Nanobody Candidates Against a DUF982 Domain-Containing Protein

The target is the DUF982 domain-containing protein from Rhizobium sp. NFR07, and the binder is a nanobody; each chain is numbered sequentially from its first residue.

Target sequence: MSILTGDDMMESTTHDDRIIYLWQRPVHIQIRHGWPQRIDGPTRALLFMETEWPGPRGYHYHTARAACIGVTEQRCDSEVARDAFIAAAMEARLIA

Starting nanobody sequence: QVQLQESGGGLVQAGGSLRLSCTYSGQISIILALGWFRQAPGKERETVATITLVDGFIQYADAVKGRFTISRDNAKDTVYLEMNSLKPEDTAVYYCASRSQFRGRPSKTNWGQGTQVTVSS

Co-folded model of the target and the binder:
């Protein structure tokens, strides 16, 4: 669990971090020409999918996005969203 | 600032082996990941192997899986690339790199000077 409330006013960098629900195991996204991305929960997954997603946005992409949003709205289990995110990453060939 | 220095490159016959070393220094506490990249003439620089430091996760490019091994010696501040079963296609300048981040700033990649690896047929 990562809590950033003590060290900063933090409001410029921490709005995603204020609502952190960490997965038991992170998902590591393979980037062919750069560093792998470590995705450790639905908030970071949504940010990655919306701003950095390099692959196709097919059926599994949309399912994962909806599931990750569902976690932040307490309508979906966080580990279910992880499974959906893995399926999206596999669809886009971002994990082995 | 993080400084990186590679060594161990050279000329080797196809099927041979080499071990690259990279010593890192400076502001080591801000390093998030270490890795090896390579660039062949006329091509983009590509990822070869990386270690993420927070959890030790290791990733390899598909072209080198099973042949190359990345490892790290924390006591010596050194990262290694053991390259086996080398092919002419592995010929490139190999770079050691660090991904580093000061709190509140964007992450940054620091690059070594590179070491030439040439695999002859």
């Amino acid at each position: 669990m990562s809590i950033l409330t003590g060290d900063d006013m933090m409001e410029s960098t921490t709005h995603d971090d204020r609502i952190i629900y960490l997965w038991q195991r992170p998902v590591h996204i393979q980037i062919r020409h750069g560093w792998p991305q470590r995705i450790d929960g639905p908030t970071r997954a949504l940010l990655f999918m919306e701003t950095e997603w390099p692959g196709p946005r097919g059926y599994h992409y949309h399912t994962a996005r909806a599931a990750c949003i569902g976690v932040t709205e307490q309508r979906c289990d966080s580990e279910v969203a992880r499974d959906a995110f893995i399926a999206a990453a596999m669809e886009a060939r971002l994990i082995a | 600032q993080v400084q990186l220095q590679e060594s161990g490159g050279g000329l080797v016959q196809a099927g041979g082996s080499l071990r690259l070393s990279c010593t890192y220094s400076g502001q080591i506490s801000i390093i998030l990941a270490l890795g090896w990249f390579r660039q062949a003439p006329g091509k983009e620089r590509e990822t070869v192997a990386t270690i993420t430091l927070v959890d030790g996760f290791i990733q390899y490019a598909d072209a080198v899986k099973g042949r190359f091994t990345i490892s790290r010696d924390n006591a010596k501040d050194t990262v290694y690339l053991e390259m086996n079963s080398l092919k002419p296609e592995d010929t490139a300048v190999y770079y050691c790199a660090s991904r580093s981040q000061f709190r509140g700033r964007p992450s940054k990649t620091n690059w070594g000077q590179g070491t030439q690896v040439t695999v002859s047929s």

Every structure and every binding outcome below was computed from predicted models; nothing was measured.

1. The first candidate carried two CDR2 mutations, D55S and F57A, in the starting design, which was the first incumbent. Binder Asp55 hydrogen-bonded to target His28 and formed a salt bridge with target Arg38, while binder Phe57 packed against His28. According to the prediction, the D55S, F57A variant bound the target worse than the incumbent, and the starting design was retained. The model gave no dependable placement for either new side chain. A likely reason is that serine, being uncharged, could not replace the salt bridge to Arg38, though the two mutations were not tested apart.

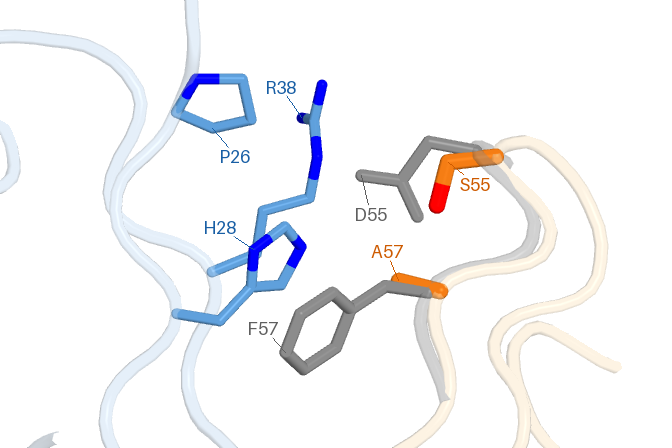
Close-up of D55S and F57A laid onto the earlier design's pose, with the old side chains in gray, the new ones in orange and target residues Pro26, His28 and Arg38 in blue. Throughout, dashed lines are the polar contacts of just the one model drawn; the discussion ignores those that don't recur across predictions.

2. The next candidate combined F57Y in CDR2 with S98L in CDR3. Binder Phe57 packed on target His28, and binder Ser98 made only slight contact with target Trp35. Note: the F57Y, S98L pair was expected to strengthen the complex with the target, and both mutations were carried into the incumbent. Tyr57 kept the packing on His28, and Leu98 still only grazed Trp35. Elsewhere, the side chain of binder Thr47 gained a hydrogen bond to the backbone of target Ile31. The direct contacts of the mutated residues hardly changed, so they do not show which mutation mattered.

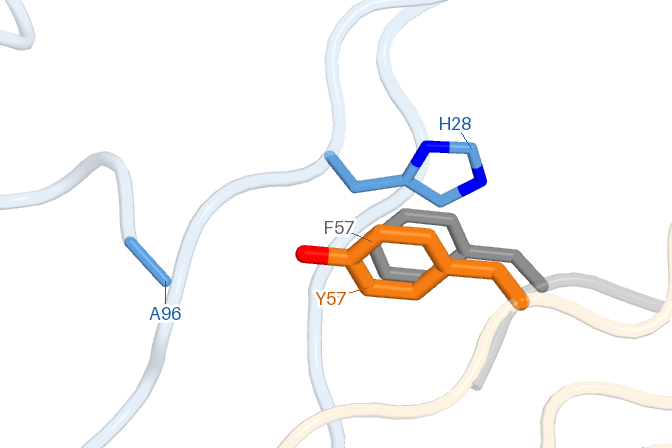
Close-up of F57Y, with target residues His28 and Ala96 drawn.

3. This candidate joined A33Y in CDR1 to Y57R in CDR2. Binder Ala33 packed on target Trp35, and binder Tyr57 on target His28. Computationally, the binder carrying A33Y and Y57R bound far less favorably than the incumbent, which stood unchanged. Neither new residue could be placed with confidence. Tyrosine is much larger than alanine, so crowding against Trp35 is a plausible cause, but the candidate did not separate that effect from the change at position 57.

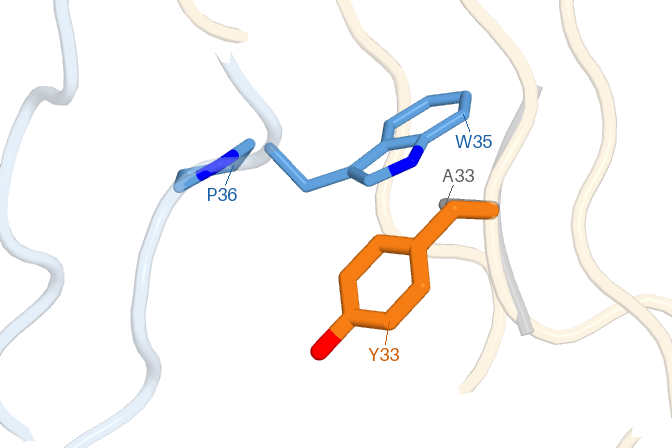
Close-up of A33Y laid onto the earlier design's pose, with target residues Trp35 and Pro36 drawn.

4. Two neighboring CDR2 positions were changed together: Y57Q and Q59I. Binder Tyr57 packed on target His28, and binder Gln59 packed on target Gln30 and Pro36. The Y57Q, Q59I variant was predicted to bind the target more tightly than the incumbent, and it became the new incumbent. The binder adopted a different pose. In it, the Gln57 side chain hydrogen-bonded to the backbone of target Arg38 and packed on that residue, while Ile59 packed on Pro36, Gln37 and Arg38. The new contacts suggest that a polar side chain at 57 and a hydrophobic one at 59 suited this pose, although their contributions were not separated.

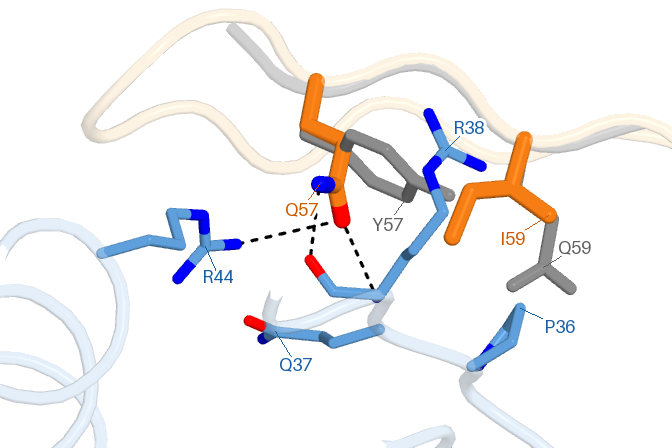
Close-up of Y57Q and Q59I, with the old binder laid onto the new pose and target residues Pro36, Gln37, Arg38 and Arg44 drawn.

5. The following candidate paired D55Y in CDR2 with R99K in CDR3. In the incumbent's pose, binder Asp55 packed on target Arg44 and formed a salt bridge with it. Binder Arg99 packed on target Ile31 and Trp35 and formed a salt bridge with target Glu52. According to the prediction, the D55Y, R99K variant bound the target far worse than the incumbent, so neither mutation was kept. No trustworthy contacts emerged for Tyr55 or Lys99. Because lysine retains arginine's positive charge, the loss of Asp55's negative charge is the more obvious disturbance, but this remains an inference from a double change.

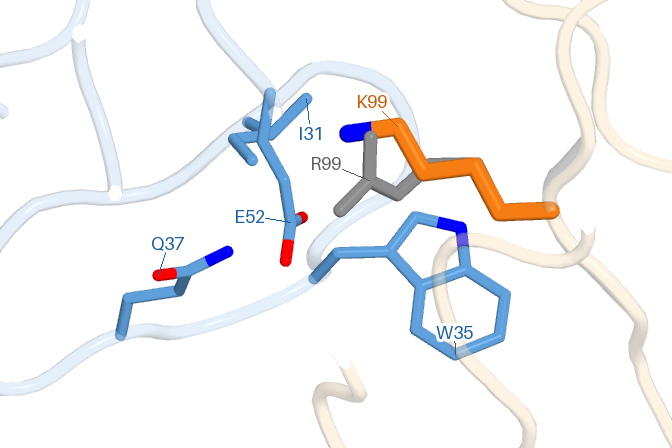
Close-up of R99K laid onto the earlier design's pose, with target residues Ile31, Trp35, Gln37 and Glu52 drawn.

6. A single CDR3 mutation, S107G, came next. Binder Ser107 touched target Arg32 only lightly. Note: S107G was expected to strengthen the complex with the target, and Gly107 entered the incumbent. The glycine made no lasting contact with the target. The contacts therefore do not explain the gain; they show only that the serine side chain was dispensable in the model.

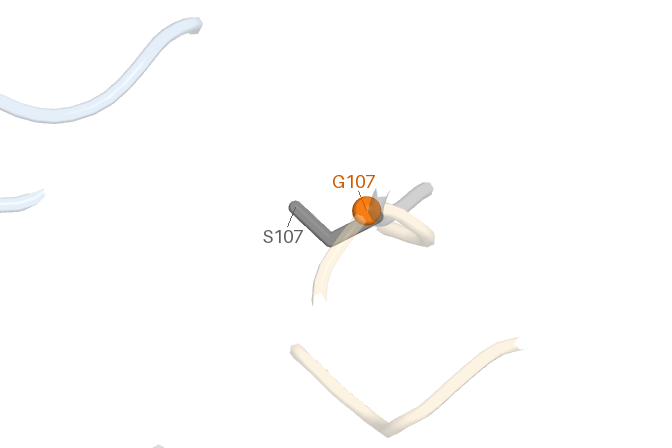
Close-up of S107G, where no target residue lies close enough to be drawn.

7. This candidate carried G35Y in CDR1 and I59L in CDR2. Binder Gly35 brushed target Trp35, and binder Ile59 packed on target Pro36 and Gln37. Computationally, the binder carrying G35Y and I59L bound far less favorably than the incumbent, which was left as it was. The model did not settle on a reliable position for either residue. Leucine and isoleucine are hydrophobic isomers, whereas tyrosine adds a large ring where glycine had no side chain. Bulk at 35 is thus the likelier problem, though not an isolated one.

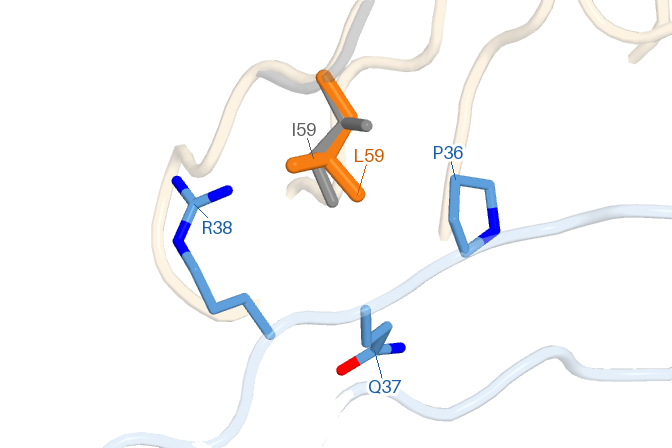
Close-up of I59L laid onto the earlier design's pose, with target residues Pro36, Gln37 and Arg38 drawn.

8. L32D in CDR1 was combined with T50N in CDR2. Binder Leu32 had marginal contact with target Thr51 and Glu52, while binder Thr50 packed on target Trp35 and Pro36. The L32D, T50N variant was predicted to bind the target much less tightly than the incumbent, and both mutations were dropped. Again the predicted interface was too uncertain to assign contacts. One plausible contributor is repulsion between Asp32 and Glu52, since both carry negative charge.

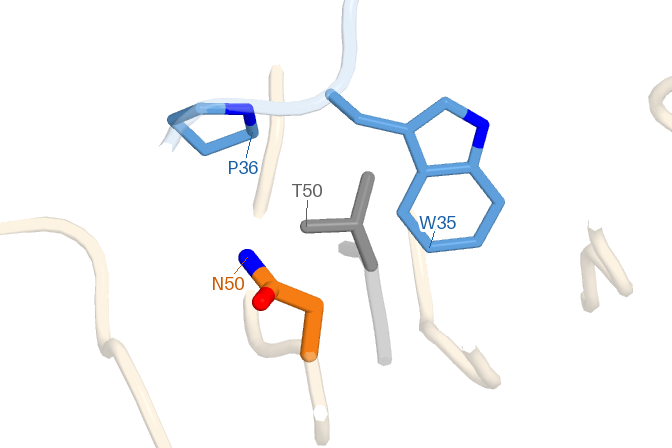
Close-up of T50N, with target residues Trp35 and Pro36 drawn.

9. The CDR3 mutation T109S was tested alone. Binder Thr109 both hydrogen-bonded to target Trp35 and packed on it. According to the prediction, the T109S variant bound the target far worse than the incumbent, and Thr109 was retained. Ser109 preserved the hydrogen bond but not the packing, and binder Trp111 lost its packing on target His33. Serine lacks threonine's methyl group, which probably accounts for the lost contact with Trp35.

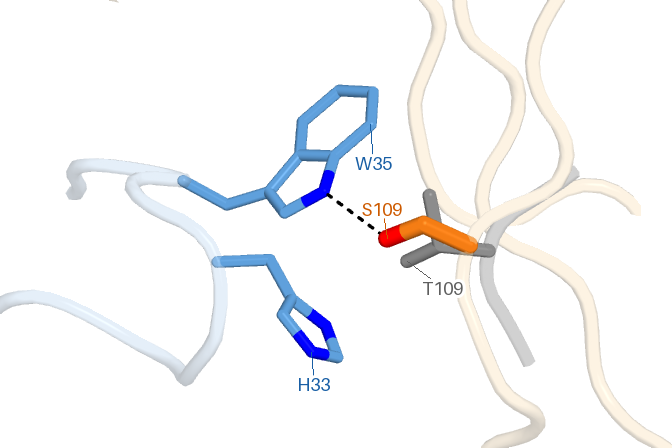
Close-up of T109S, with target residues His33 and Trp35 drawn.

10. The next pair was T52F in CDR2 and P106R in CDR3. Binder Thr52 skimmed target Pro36, Gln37, Arg44 and Glu52, and binder Pro106 packed on Glu52. Note: the T52F, P106R pair was expected to weaken the complex with the target greatly, and the incumbent was not altered. The pose changed. Phe52 packed on target His28, Pro36 and Arg38, whereas Arg106 made only faint contact with Glu52. The bulk of phenylalanine may have disfavored the earlier pose, and its additional packing did not rescue the prediction.

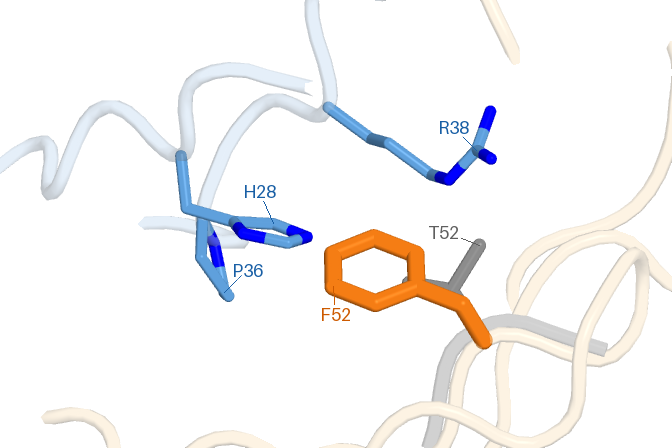
Close-up of T52F, with the old binder laid onto the new pose and target residues His28, Pro36 and Arg38 drawn.

11. T52I in CDR2 was then paired with L98S in CDR3. Binder Thr52 again offered only light contacts with target Pro36, Gln37, Arg44 and Glu52, and binder Leu98 grazed target Trp35. Computationally, the binder carrying T52I and L98S bound far less favorably than the incumbent, which remained in place. The pose shifted, and Ile52 packed on target His28 and Pro36, while Ser98 still only grazed Trp35. Binder Glu44 and the backbone of binder Arg45 gained hydrogen bonds to target His33, with Glu44 also packing there. Binder Val54 lost its packing on target Leu47, and binder Asp55 lost both its packing and its salt bridge with target Arg44. Loss of that charge pairing is a reasonable partial explanation.

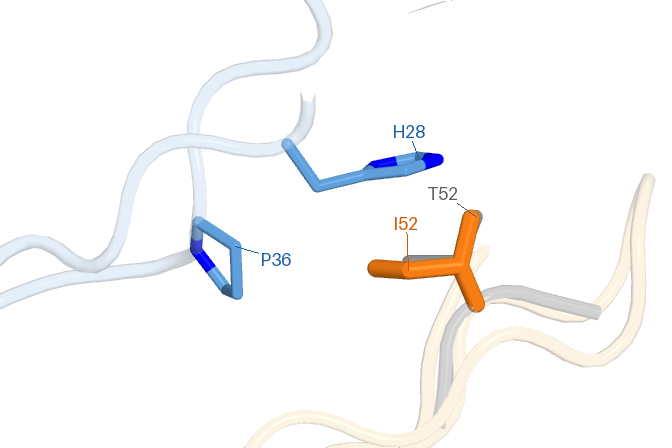
Close-up of T52I, with the old binder laid onto the new pose and target residues His28 and Pro36 drawn.

12. I30S was a single mutation in CDR1. Binder Ile30 had no persistent contact with the target. The I30S variant was predicted to bind the target about as well as the incumbent, and the mutation was not carried forward. Ser30 also stayed out of contact, which is consistent with a position remote from the interface.

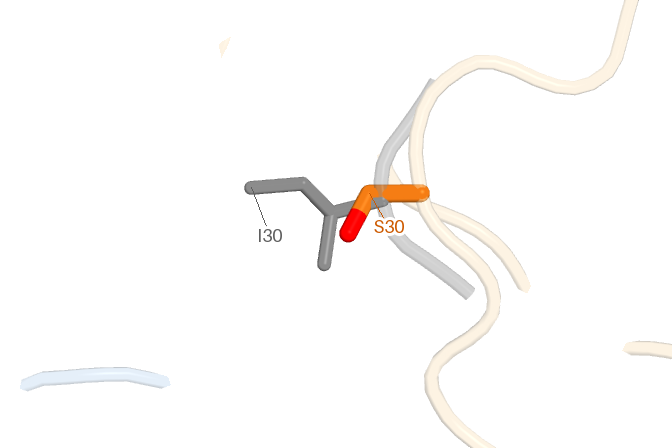
Close-up of I30S, where no target residue lies close enough to be drawn.

13. This candidate combined L32F in CDR1 with R99K in CDR3. Binder Leu32 lightly met target Thr51 and Glu52. Binder Arg99 packed on target Ile31 and Trp35 and formed a salt bridge with Glu52. According to the prediction, the L32F, R99K variant bound the target far worse than the incumbent, and both original residues stayed. Phe32 packed on Glu52. Lys99 kept the salt bridge and the packing on Trp35 but lost Ile31. Binder Asp55 no longer packed on target Arg44, nor binder Trp111 on target His33. Positive charge at 99 evidently did not suffice in this combination, perhaps because the surrounding packing was reduced.

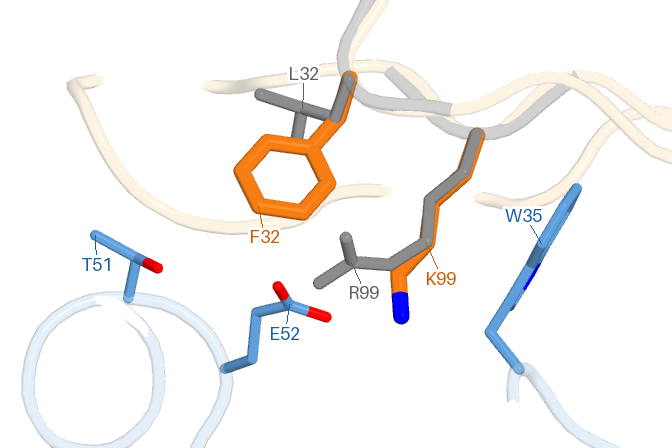
Close-up of L32F and R99K, with the old binder laid onto the new pose and target residues Trp35, Thr51 and Glu52 drawn.

14. Two CDR1 mutations, L32I and L34G, were introduced together. Binder Leu32 made slight contact with target Thr51 and Glu52, and binder Leu34 with target Trp35. Note: the L32I, L34G pair was expected to weaken the complex with the target by a large margin, and it was set aside. Ile32 packed on Glu52, Gly34 still just reached Trp35, and binder Gln57 gained a hydrogen bond to target Arg44. Packing was lost between binder Phe37 and target Gly34, binder Asp55 and target Arg44, and binder Trp111 and target His33. Removing the hydrophobic side chain at 34 may have disturbed the nearby packing.

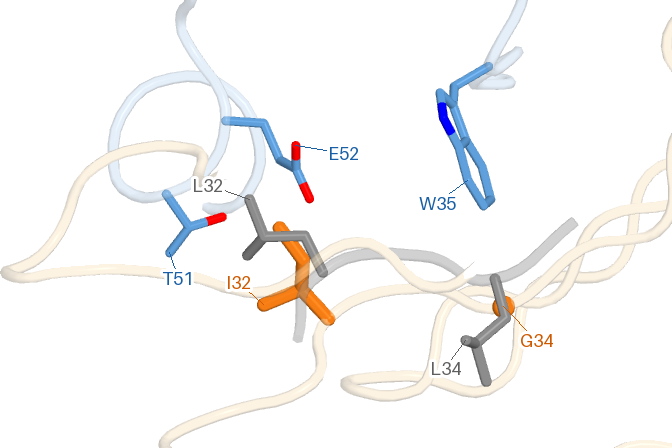
Close-up of L32I and L34G, with target residues Trp35, Thr51 and Glu52 drawn.

15. T50S in CDR2 accompanied R105S in CDR3. Binder Thr50 packed on target Trp35 and Pro36, while binder Arg105 had no stable contact with the target. Computationally, the binder carrying T50S and R105S bound far less favorably than the incumbent, so neither serine was adopted. Ser50 maintained both packing contacts, and Ser105 remained out of contact. Binder Thr109 gained packing on target His33, while binder Asp55 lost packing on target Arg44. These modest differences do not adequately explain so large a predicted decline.

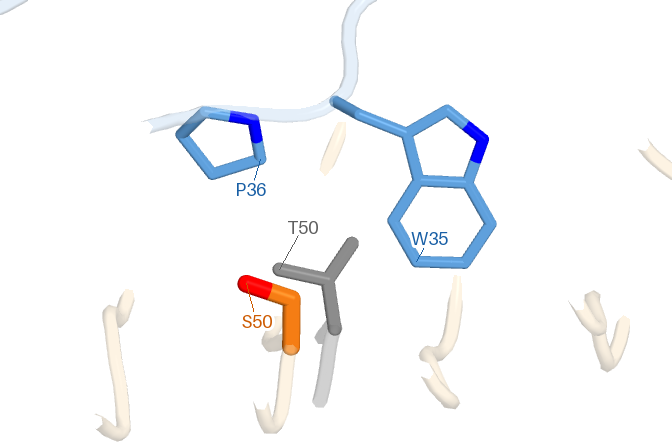
Close-up of T50S, with target residues Trp35 and Pro36 drawn.

16. D55Y in CDR2 was tried with P106G in CDR3. Binder Asp55 packed on target Arg44 and formed a salt bridge with it, and binder Pro106 packed on target Glu52. The D55Y, P106G variant was predicted to bind the target much less tightly than the incumbent, which kept Asp55 and Pro106. Tyr55 hydrogen-bonded to target Gln37 and packed on Arg44 and Leu47, but Gly106 only skirted Glu52, Trp53 and Pro54. Binder Phe37 also lost its packing on target Gly34. Tyrosine's new contacts probably did not compensate for losing the negative charge opposite Arg44.

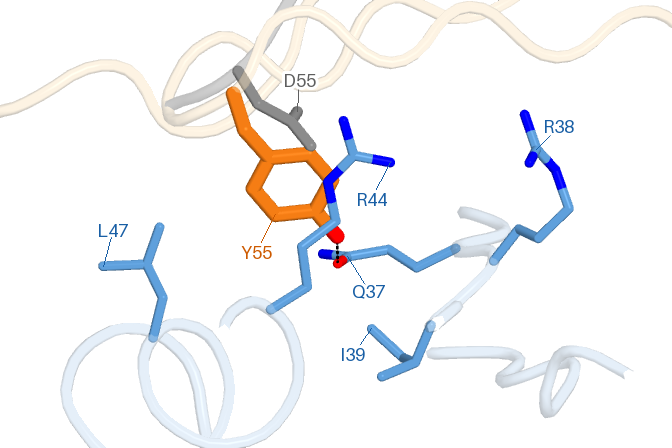
Close-up of D55Y, with target residues Gln37, Arg38, Ile39, Arg44 and Leu47 drawn.

17. The next candidate carried T52G in CDR2 and L98V in CDR3. Binder Thr52 lightly contacted target Pro36, Gln37, Arg44 and Glu52, and binder Leu98 lightly contacted target Trp35. According to the prediction, the T52G, L98V variant bound the target far worse than the incumbent, and the pair was discarded. Gly52 had no stable contact, while Val98 still grazed Trp35. Binder Thr109 gained packing on target His33, but packing was lost between binder Phe37 and target Gly34 and between binder Asp55 and target Arg44. Glycine's lack of a side chain explains the missing contacts at 52, but not necessarily the full decline.

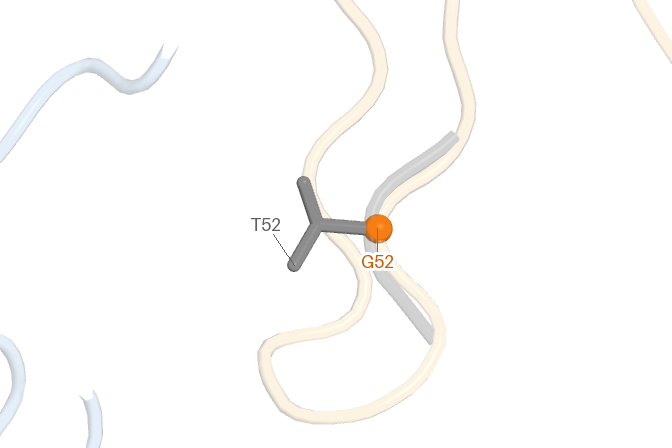
Close-up of T52G, with the old binder laid onto the new pose and no target residue close enough to be drawn.

18. L34F in CDR1 was combined with T109M in CDR3. Binder Leu34 slightly touched target Trp35, and binder Thr109 hydrogen-bonded to and packed on the same residue. Note: the L34F, T109M pair was expected to weaken the complex with the target severely, and the incumbent was again preserved. Phe34 made no more than slight contact with Trp35. Met109 packed on target His33 and Trp35 but formed no hydrogen bond, and binder Phe37 lost its packing on target Gly34. Methionine has no hydroxyl group, which likely explains the missing hydrogen bond.

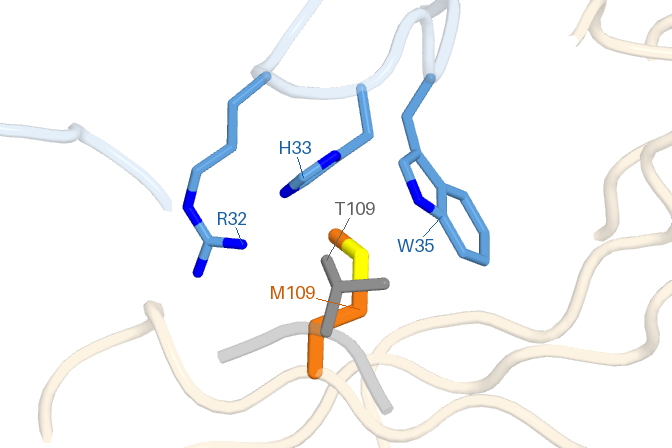
Close-up of T109M, with target residues Arg32, His33 and Trp35 drawn.

19. I59V in CDR2 and R99L in CDR3 formed another double mutation. Binder Ile59 packed on target Pro36 and Gln37. Binder Arg99 packed on target Ile31 and Trp35 and formed a salt bridge with target Glu52. Computationally, the binder carrying I59V and R99L bound far less favorably than the incumbent, and neither mutation was accepted. The new side chains had no reliably predicted positions. Uncharged leucine could not maintain the salt bridge to Glu52, a likely contributor whose effect was not isolated from that of Val59.

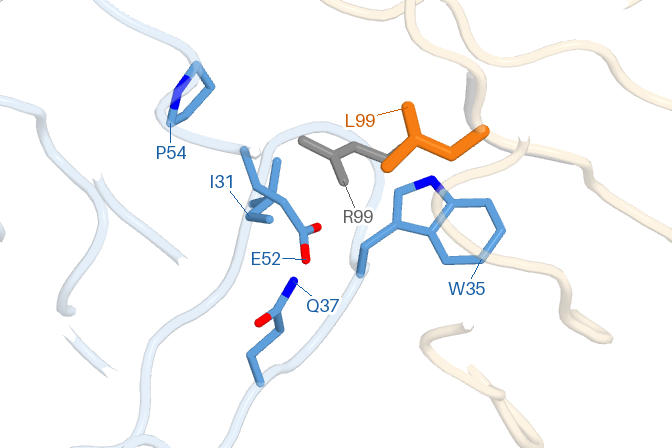
Close-up of R99L laid onto the earlier design's pose, with target residues Ile31, Trp35, Gln37, Glu52 and Pro54 drawn.

The overall best design was the incumbent established by S107G. Relative to the starting nanobody it carried F57Q, Q59I, S98L and S107G, and it was predicted to bind far better, with moderate confidence in its modelled interface.

Final nanobody sequence: QVQLQESGGGLVQAGGSLRLSCTYSGQISIILALGWFRQAPGKERETVATITLVDGQIIYADAVKGRFTISRDNAKDTVYLEMNSLKPEDTAVYYCALRSQFRGRPGKTNWGQGTQVTVSS

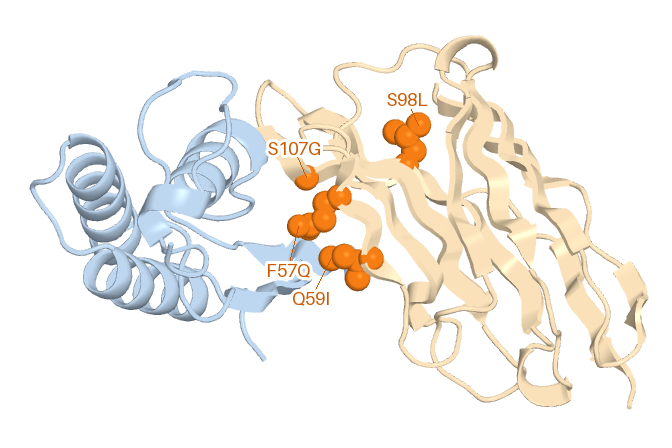
The whole final complex, with the target in pale blue, the binder in pale orange and the side chains that differ from the start shown as orange spheres.

What the predictions favor for this target is a compact surface around target Trp35, flanked by matched charges. Binder Ala33, Phe37, Thr50, Ala97, Arg99 and Thr109 all pack on Trp35. Threonine at 109 has the clearest support: serine alone was predicted to be far worse, and methionine also failed, though alongside another mutation. Small residues at 33 and 35 are the cautious choice, since tyrosine failed at each in combination.

Charge should be matched to the target: a negative residue at 55 faces Arg44, and arginine at 99 faces Glu52 while packing on Ile31 and Trp35. Lysine at 99 failed in two pairs, so charge alone may not be enough. At 57, glutamine suits the final pose by reaching the Arg38 backbone; at 59, isoleucine packs on Pro36 and Gln37. Thr52 and Pro106 are best left alone, although their replacements were tested only in pairs. Glycine is favored at 107, for reasons the contacts do not reveal, and position 30 appears tolerant of serine.

The predictions advise against adding bulk beside Trp35, removing either charged partner, or counting new contacts as improvement when established ones are lost. Where mutations were tested together, these lessons remain provisional.